Researcher: The target is DNA polymerase V from Acidobacteriaceae, possibly just one domain of it: METPLDLTEFLIENKAATFLMRVEGDSMKDAGIHDGDLLVVDRSAKPVNGSVVVVAVNGEYTVKRLRRGPDCVWLDPANPRYQPLRVSVGEDLHVFGVVKHAIHTMR

The starting nanobody is: EVQLVESGGGLVQAGGSLRLSCAASGSISNVFEMGWYRQAPGKQRVVVASINNFGITDYSNSVKGRFTISRDNAKNTVYLQMNSLKPEDTAVYYCWLDNLLLGDYWGQGTQVTVSS

Structure prediction before any mutation:
């Protein structure tokens, strides 16, 4: 085990489409995403059912889990203090990117 | 409902160029990705190129460096510039899009024939 792990190669599939952002708040705490965590976000990844996504809501970015319905998409928090948001046909769903990793600093 | 209308196919000599166009209409809110697939006779439909709503492109290895996909968001139109065409590029080319709420849609296809 002499070869060091390259964290960029391990974590990032598409460098040109990937960026880091800092989590503010606790709406996803039950998904293991905590205030202050660093998110690895991939804009080339297609949002699918179950994806954790960065979305724009009321002009602010937030993190939600995407859930497909028959004629809509739900944006679910992972915290019972917050409510799901329904996005229907004809409304704009502004996905900024798919969260691939959350990096929690132990200190 | 989404409708896709392809144009620009035809017959061209090897080494030549063609430009395909695909105009999307109907329920086009939340289109995440558009692109092109092709199907040669007796073969499966395979991806050629795609472009998402952030402008991020992907190409099959067989067309990299020869084909360029681009998108005009104002016209809801995707283009495929095909340069240095080879006989193996002969196929029916299908426009495709993915709508985040409504799923996938396909065009009727346009024939591209590359003669030697």
């Amino acid at each position: 085990m002499e070869t060091p792990l390259d964290l960029t190669e391990f974590l990032i599939e598409n460098k040109a489409a990937t960026f880091l952002m800092r989590v503010e708040g606790d709406s996803m705490k039950d998904a293991g995403i905590h205030d202050g965590d660093l998110l690895v976000v991939d804009r080339s990844a297609k949002p699918v059912n179950g994806s954790v996504v960065v979305v724009a809501v009321n002009g602010e970015y937030t993190v939600k889990r995407l859930r497909r319905g028959p004629d809509c998409v739900w944006l679910d928090p992972a915290n019972p203090r917050y409510q799901p948001l329904r996005v229907s046909v004809g409304e704009d769903l502004h996905v900024f990117g798919v969260v691939k990793h959350a990096i929690h600093t132990m200190r | 409902e989404v409708q896709l209308v392809e144009s620009g196919g035809g017959l061209v000599q090897a080494g030549g160029s063609l430009r395909l166009s695909c105009a999307a209409s109907g329920s086009i809110s939340n289109v995440f990705e558009m692109g092109w697939y092709r199907q040669a006779p007796g073969k499966q439909r395979v991806v050629v190129a795609s472009i998402n709503n952030f402008g991020i492109t992907d190409y099959s290895n067989s067309v990299k460096g020869r084909f360029t996909i681009s998108r005009d968001n104002a016209k809801n139109t995707v283009y495929l510039q095909m340069n240095s065409l080879k006989p193996e590029d002969t196929a029916v080319y299908y426009c495709w899009l993915d709508n985040l709420l409504l799923g996938d849609y396909w065009g009727q296809g346009t024939q591209v024939t590359v003669s030697s």

Where does it sit?

Modeller: Across several target loops and strands. Numbering is sequential along each chain. In the binder's CDR1, Asn30 hydrogen-bonds to the backbone of target Glu91 and Leu93, and Phe32 rests on Lys46 and Pro47. CDR2 gathers around target Arg43, while CDR3 stretches from Lys46 to Arg68, Val87 and Leu93. All structures and changes in binding discussed here are computed, not measured.

Researcher: What does Phe54Trp/Leu101Ala do?

Modeller: Predicted affinity decreases. Binder Phe54 lies against target Arg43 and Phe96, and Leu101 against Val87, Ser88 and Leu93. The variant has no reliable placement. Tryptophan may crowd one patch or alanine underfill the other, but their effects cannot be separated.

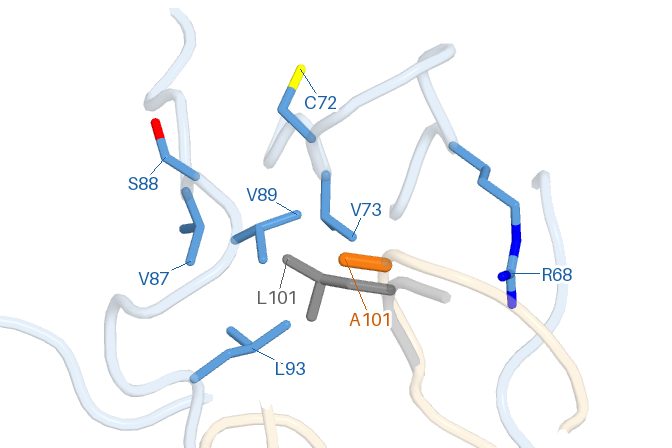
Leu101Ala near target Val87, Ser88 and Leu93, with the old side chain gray, the new one orange and the target's residues blue. These views use one predicted model apiece and draw its polar contacts as dashes; the text counts only contacts that most of the models share.

Researcher: And Leu101Ile?

Modeller: Predicted affinity rises, making this the current lead. The CDR3 side chain keeps target Val87 and trades Ser88 and Leu93 for Cys72 and Val73, while neighbouring binder Leu102 gains contact with Val89. Isoleucine branches closer to the backbone, which probably suits this nonpolar strand surface.

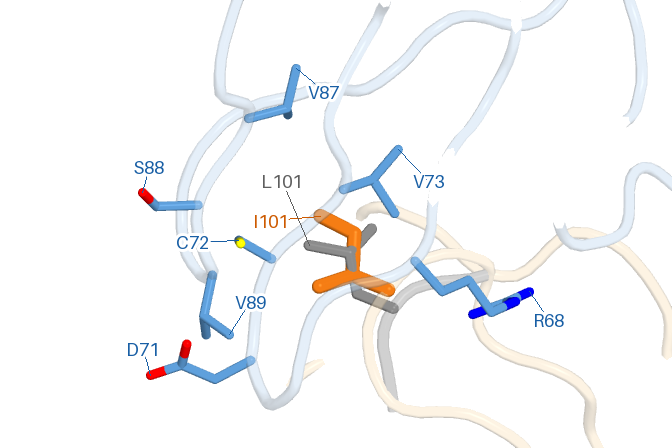
Leu101Ile beside target Cys72, Val73 and Val87.

Researcher: What about Asn30Lys/Phe32Leu, in CDR1?

Modeller: The pair is expected to hurt badly, and no dependable complex emerges. Lysine lacks the amide that Asn30 offers the backbone of target Glu91 and Leu93, and leucine lacks the ring that Phe32 lays on Lys46 and Pro47. Either loss could matter.

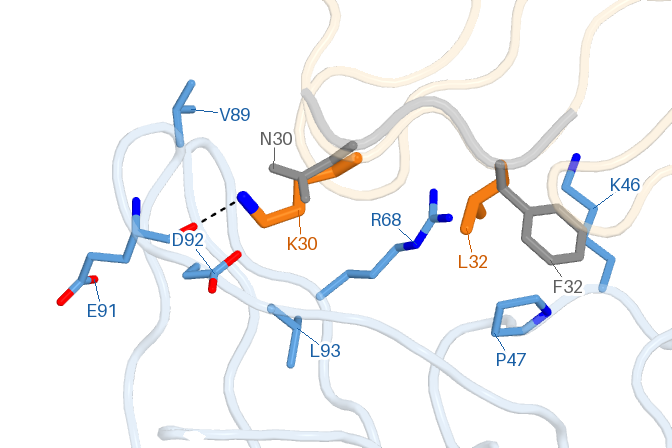
Asn30Lys/Phe32Leu with target Lys46, Pro47, Glu91 and Leu93.

Researcher: How does Glu33Met/Gly103Ala fare?

Modeller: Predicted affinity falls sharply, leaving the binding mode uncertain. Binder Glu33 only grazes target Lys46, and Gly103 only grazes Arg68, so direct contacts explain little. The charge near Lys46 or glycine's flexibility in CDR3 might be important.

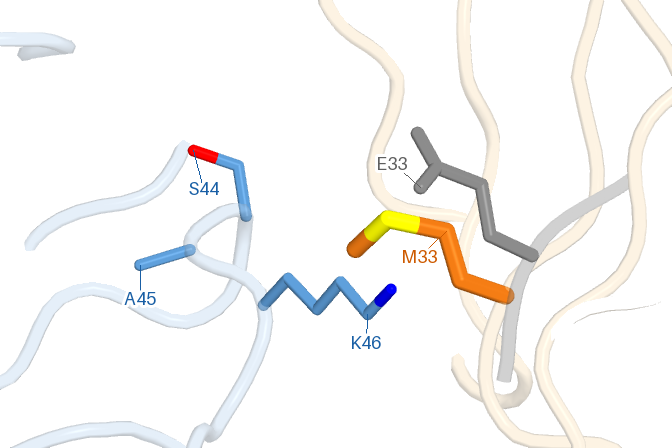
Glu33Met near target Ser44, Ala45 and Lys46.

Researcher: What happens with Ser29Arg/Asn30Pro?

Modeller: There is a large decrease in predicted affinity, with no trustworthy structure. Binder Ser29 has only marginal contact with target Glu91 and Asp92, whereas Asn30 is hydrogen-bonded to that loop. Proline cannot reproduce those bonds and restricts the backbone, so it is the likelier cause, though this pair cannot prove it.

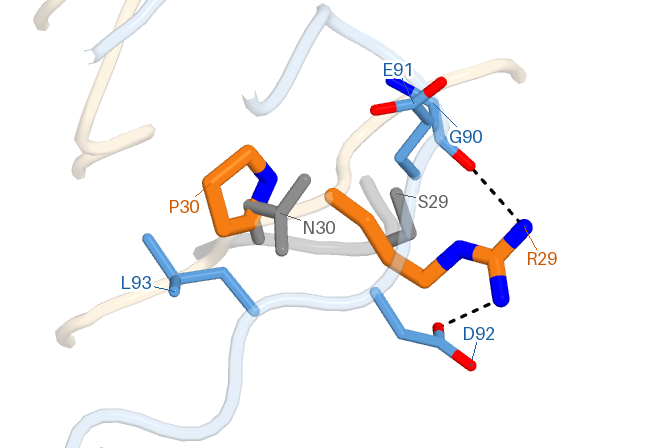
Ser29Arg/Asn30Pro beside the target loop from Gly90 to Leu93.

Researcher: And Ile101Arg, in CDR3?

Modeller: It is expected to hurt severely. Ile101 sits on target Cys72, Val73 and Val87, and with arginine the nanobody finds no convincing position. A long, charged side chain is presumably a poor match for that nonpolar patch.

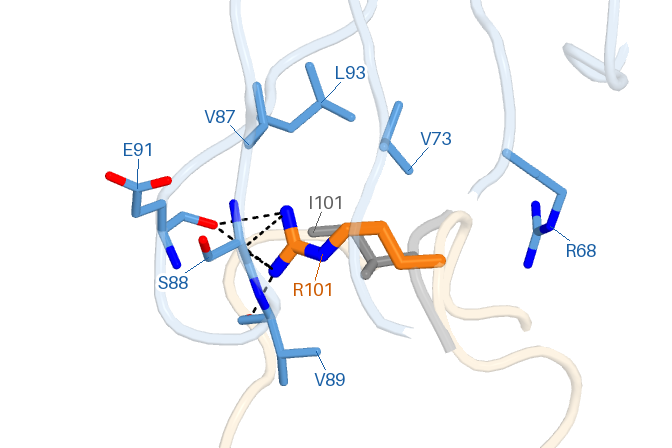
Ile101Arg near target Arg68, Val73 and Val87.

Researcher: What does Leu100Ala do?

Modeller: Predicted affinity falls steeply. Binder Leu100 nestles against target Pro47, Leu93 and Val95, while its backbone hydrogen-bonds to Arg68. Alanine could in principle keep that bond, yet the complex becomes unreliable, which suggests that the side chain's hydrophobic bulk is needed.

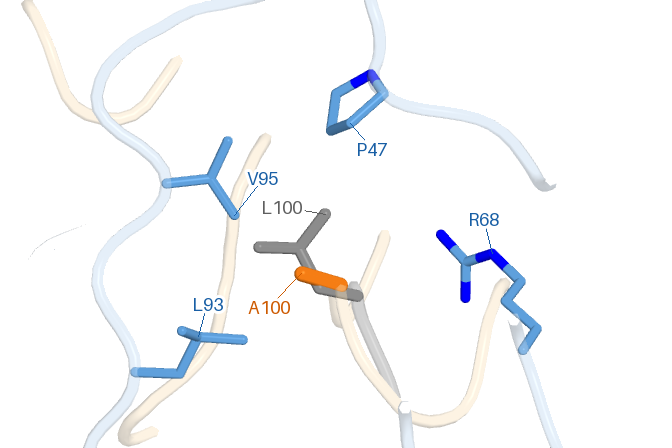
Leu100Ala among target Pro47, Arg68, Leu93 and Val95.

Researcher: How about Asn52Asp/Ile101Thr?

Modeller: Predicted affinity decreases greatly, and no arrangement is credible. Binder Asn52 hydrogen-bonds to the backbone of target Arg43, and aspartate loses the amide's ability to donate such a bond. Threonine keeps the branching of Ile101 but brings a hydroxyl toward Val73 and Val87. Both are plausible causes.

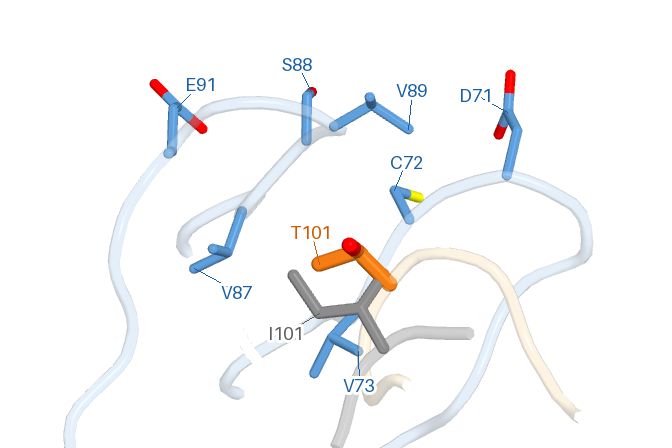
Ile101Thr beside target Cys72, Val73 and Val87.

Researcher: And Phe32Leu/Ile56Leu?

Modeller: That combination is expected to hurt. In CDR2, Leu56 meets the same target residues as Ile56: Ala17, Arg43 and Ser44. In CDR1, Leu32 keeps Pro47 but loses Lys46, and binder Leu100 also slips off Pro47. This points toward the missing aromatic ring without clearing Leu56.

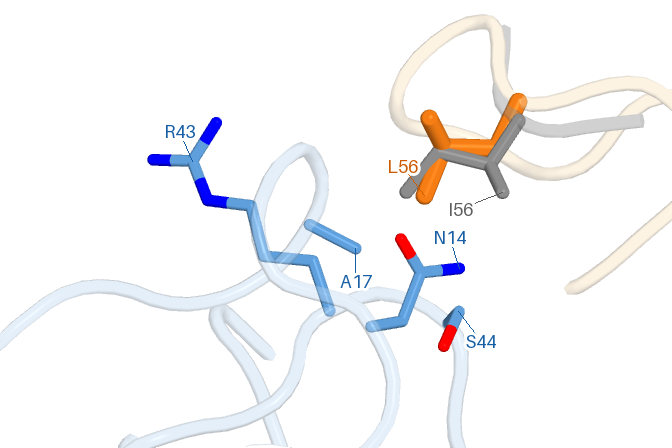
Ile56Leu with target Ala17, Arg43 and Ser44.

Researcher: What comes of Asn99Lys?

Modeller: A steep fall in predicted affinity, with no well-defined complex. Binder Asn99 only brushes target Arg68, so lost contact hardly accounts for it. Lysine might be repelled by that arginine, or might disturb the shape of CDR3.

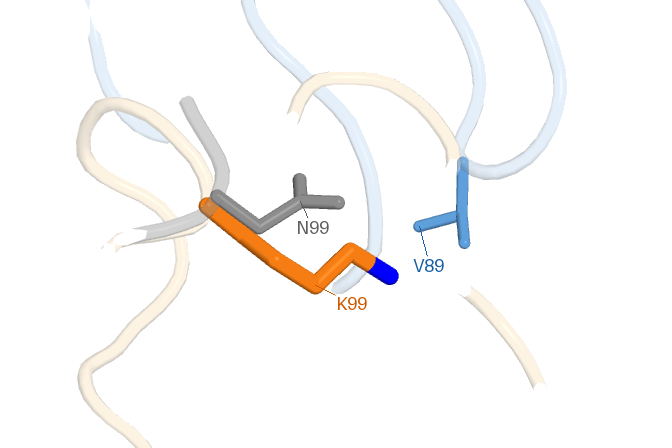
Asn99Lys near target Val89.

Researcher: What about Asn52Leu, in CDR2?

Modeller: Predicted affinity decreases sharply. Leucine touches target Ser44 but cannot make the hydrogen bond from Asn52 to the Arg43 backbone. Binder Phe54 also loses Phe96, and Ile56 loses Arg43 and Ser44. The asparagine therefore seems to hold the surrounding loop against the target.

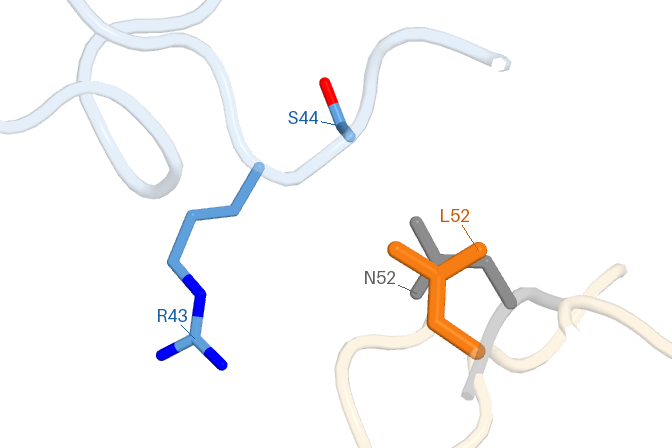
Asn52Leu beside target Arg43 and Ser44.

Researcher: How does Ser29Arg/Asn53Ile fare?

Modeller: Predicted affinity increases, and both mutations enter the current lead. Where serine scarcely reached the target, Arg29 lies along Gly90, Glu91 and Asp92 and forms a salt bridge with Asp92. Binder position 53 has no persistent contact before or after. Arginine on an acidic loop is the natural explanation, although isoleucine could contribute indirectly. This also strengthens the suspicion against proline in Ser29Arg/Asn30Pro.

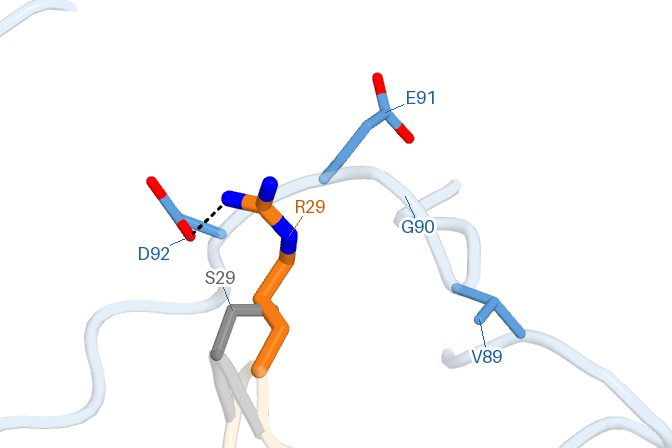
Ser29Arg beside target Gly90, Glu91 and Asp92.

Researcher: And Asn30Val/Asp98Glu?

Modeller: These are expected to hurt greatly, and the nanobody's placement becomes doubtful. Valine's side chain cannot replace the hydrogen bonds from Asn30 to target Glu91 and Leu93. Glutamate keeps the charge that binder Asp98 pairs with Lys46, but extends it farther. The blame cannot be divided.

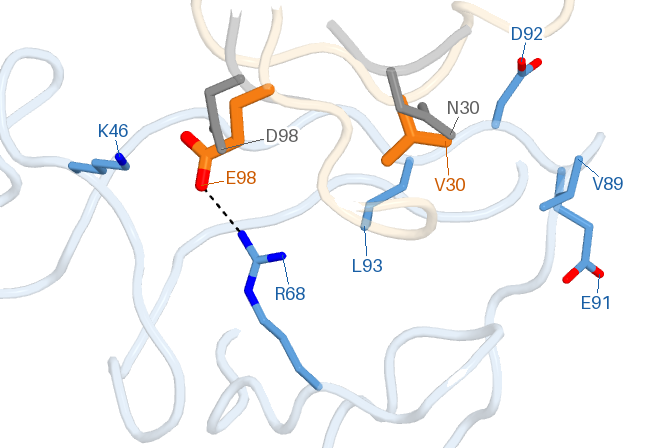
Asn30Val/Asp98Glu with target Lys46, Glu91 and Leu93.

Researcher: What does Phe54Ile/Leu102Trp do?

Modeller: Predicted affinity falls a long way, with no reliable structure to inspect. Isoleucine removes the flat ring that Phe54 sets against target Arg43 and Phe96. Tryptophan adds considerable bulk where Leu102 meets Val89. Either shape could fit poorly.

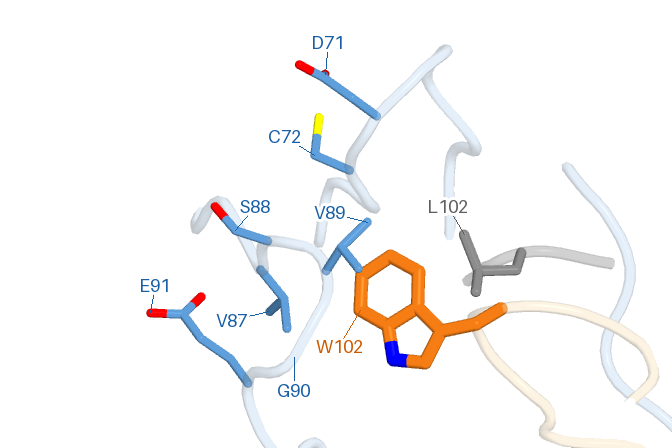
Leu102Trp near target Val87, Ser88 and Val89.

Researcher: And Phe54Asp/Ile101Phe?

Modeller: Predicted affinity decreases heavily, and the binding mode is unresolved. Aspartate could in principle pair with target Arg43, but gives up the nonpolar contact of Phe54 with Phe96. Phenylalanine may be too large where Ile101 fits against Cys72, Val73, Val87 and Val89. Neither mutation is isolated.

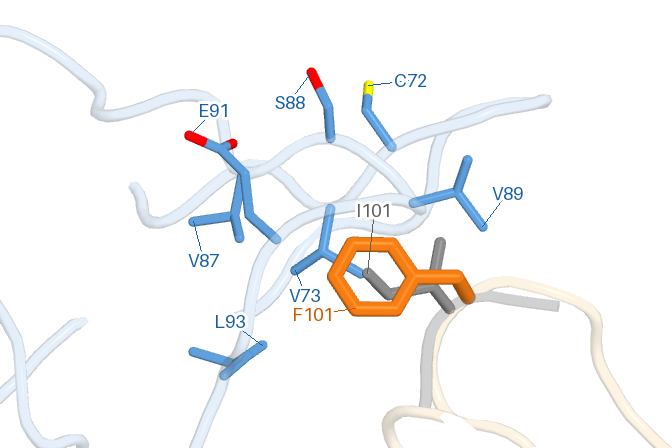
Ile101Phe among target Cys72, Val73, Val87 and Val89.

Researcher: What about Arg29Asn/Phe32Ile?

Modeller: Predicted affinity falls. Asn29 hydrogen-bonds to target Asp92 but gives up arginine's salt bridge and its reach along the loop. Ile32, like leucine earlier, keeps Pro47 and loses Lys46. Binder Asn30 also stops resting on Asp92 and Leu93, and Asp98 on Lys46, so the loosening appears to spread beyond the mutated residues.

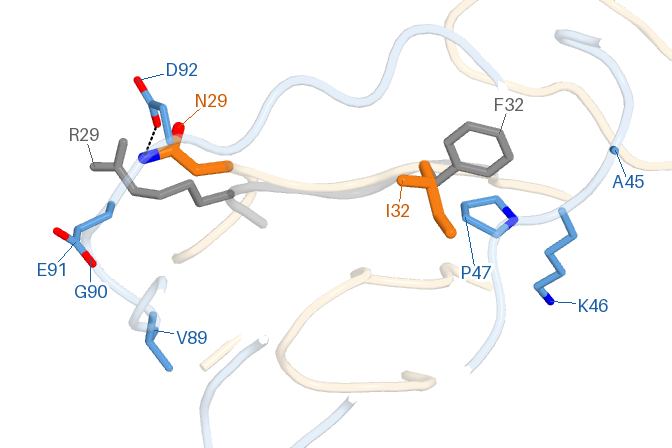
Arg29Asn/Phe32Ile with target Lys46, Pro47 and Asp92.

Researcher: How does Asp98Tyr/Leu102Thr fare?

Modeller: It is expected to help, and becomes the current lead. Tyr98 gives up aspartate's salt bridge with target Lys46 but still lies against that residue, and adds hydrogen bonds to the Pro47 backbone and Arg68. Binder Asp104 loses its salt bridge to Lys46 too. Thr102 only skims Arg68 and Val89, whereas leucine rested on Val89. Tyrosine's ring and hydroxyl plausibly outweigh these losses, though the mutations come together.

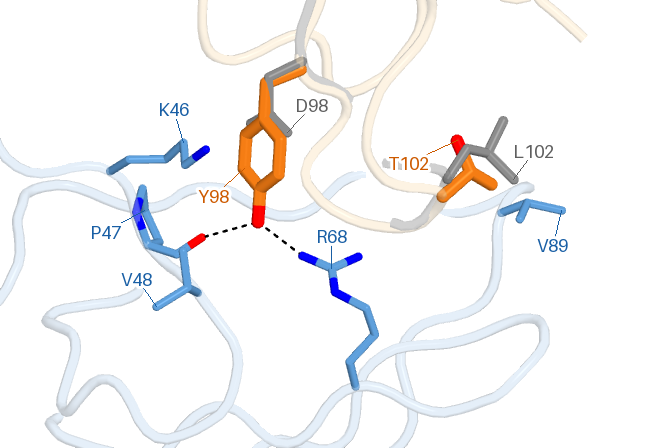
Asp98Tyr/Leu102Thr with target Lys46, Pro47, Arg68 and Val89.

Researcher: And Asn99His/Thr102Leu?

Modeller: Predicted affinity is essentially unchanged, so the current lead stays. His99, like asparagine, remains at the fringe, near target Arg68 and Val89. Leu102 regains Val89, while binder Arg29 loses Gly90 and Ile101 loses Leu93. Unless opposing effects cancel, both positions tolerate these alternatives, which fits with Tyr98 driving the preceding gain.

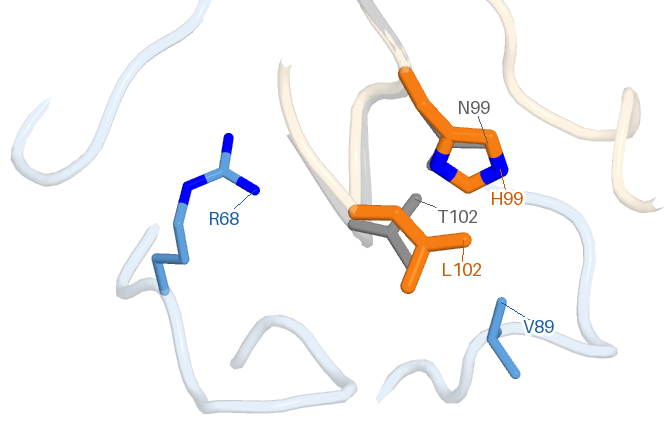
Asn99His/Thr102Leu near target Arg68 and Val89.

Researcher: Which design is best overall?

Modeller: The one carrying Ser29Arg/Asn53Ile/Asp98Tyr/Leu101Ile/Leu102Thr. Its predicted affinity is far above that of the starting nanobody, and its interface is modelled with confidence.

Its sequence is: EVQLVESGGGLVQAGGSLRLSCAASGSIRNVFEMGWYRQAPGKQRVVVASINIFGITDYSNSVKGRFTISRDNAKNTVYLQMNSLKPEDTAVYYCWLYNLITGDYWGQGTQVTVSS

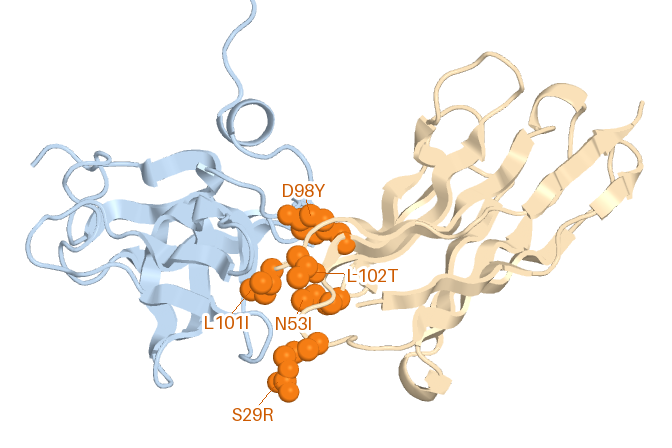
The final complex, with the target pale blue, the binder pale orange and the side chains that differ from the start as orange spheres.

Researcher: What does this target want from a binder?

Modeller: The predictions favor a hydrophobic CDR3 core, with Leu100 against target Pro47, Leu93 and Val95, and Ile101 against Cys72, Val73, Val87, Val89 and Leu93. Both also hydrogen-bond to Arg68 through their backbones. In CDR2, they favor the amide of Asn52 at the Arg43 backbone. These preferences rest on single mutations.

Paired mutations give less certain support for Arg29 at target Asp92, Asn30 at the Glu91 and Leu93 backbone, and Tyr98 linking Lys46, Pro47 and Arg68. They also suggest keeping the rings of Phe32, over Lys46 and Pro47, and Phe54, against Arg43 and Phe96, with Ile56 alongside. Binder position 102 appears to accept leucine or threonine.

The predictions argue against shrinking Leu100, putting leucine at 52, or introducing a positive charge at 99 or 101. Residues at the fringe, such as binder Glu33 and Gly103, also deserve caution, because little contact does not mean a position is free to change.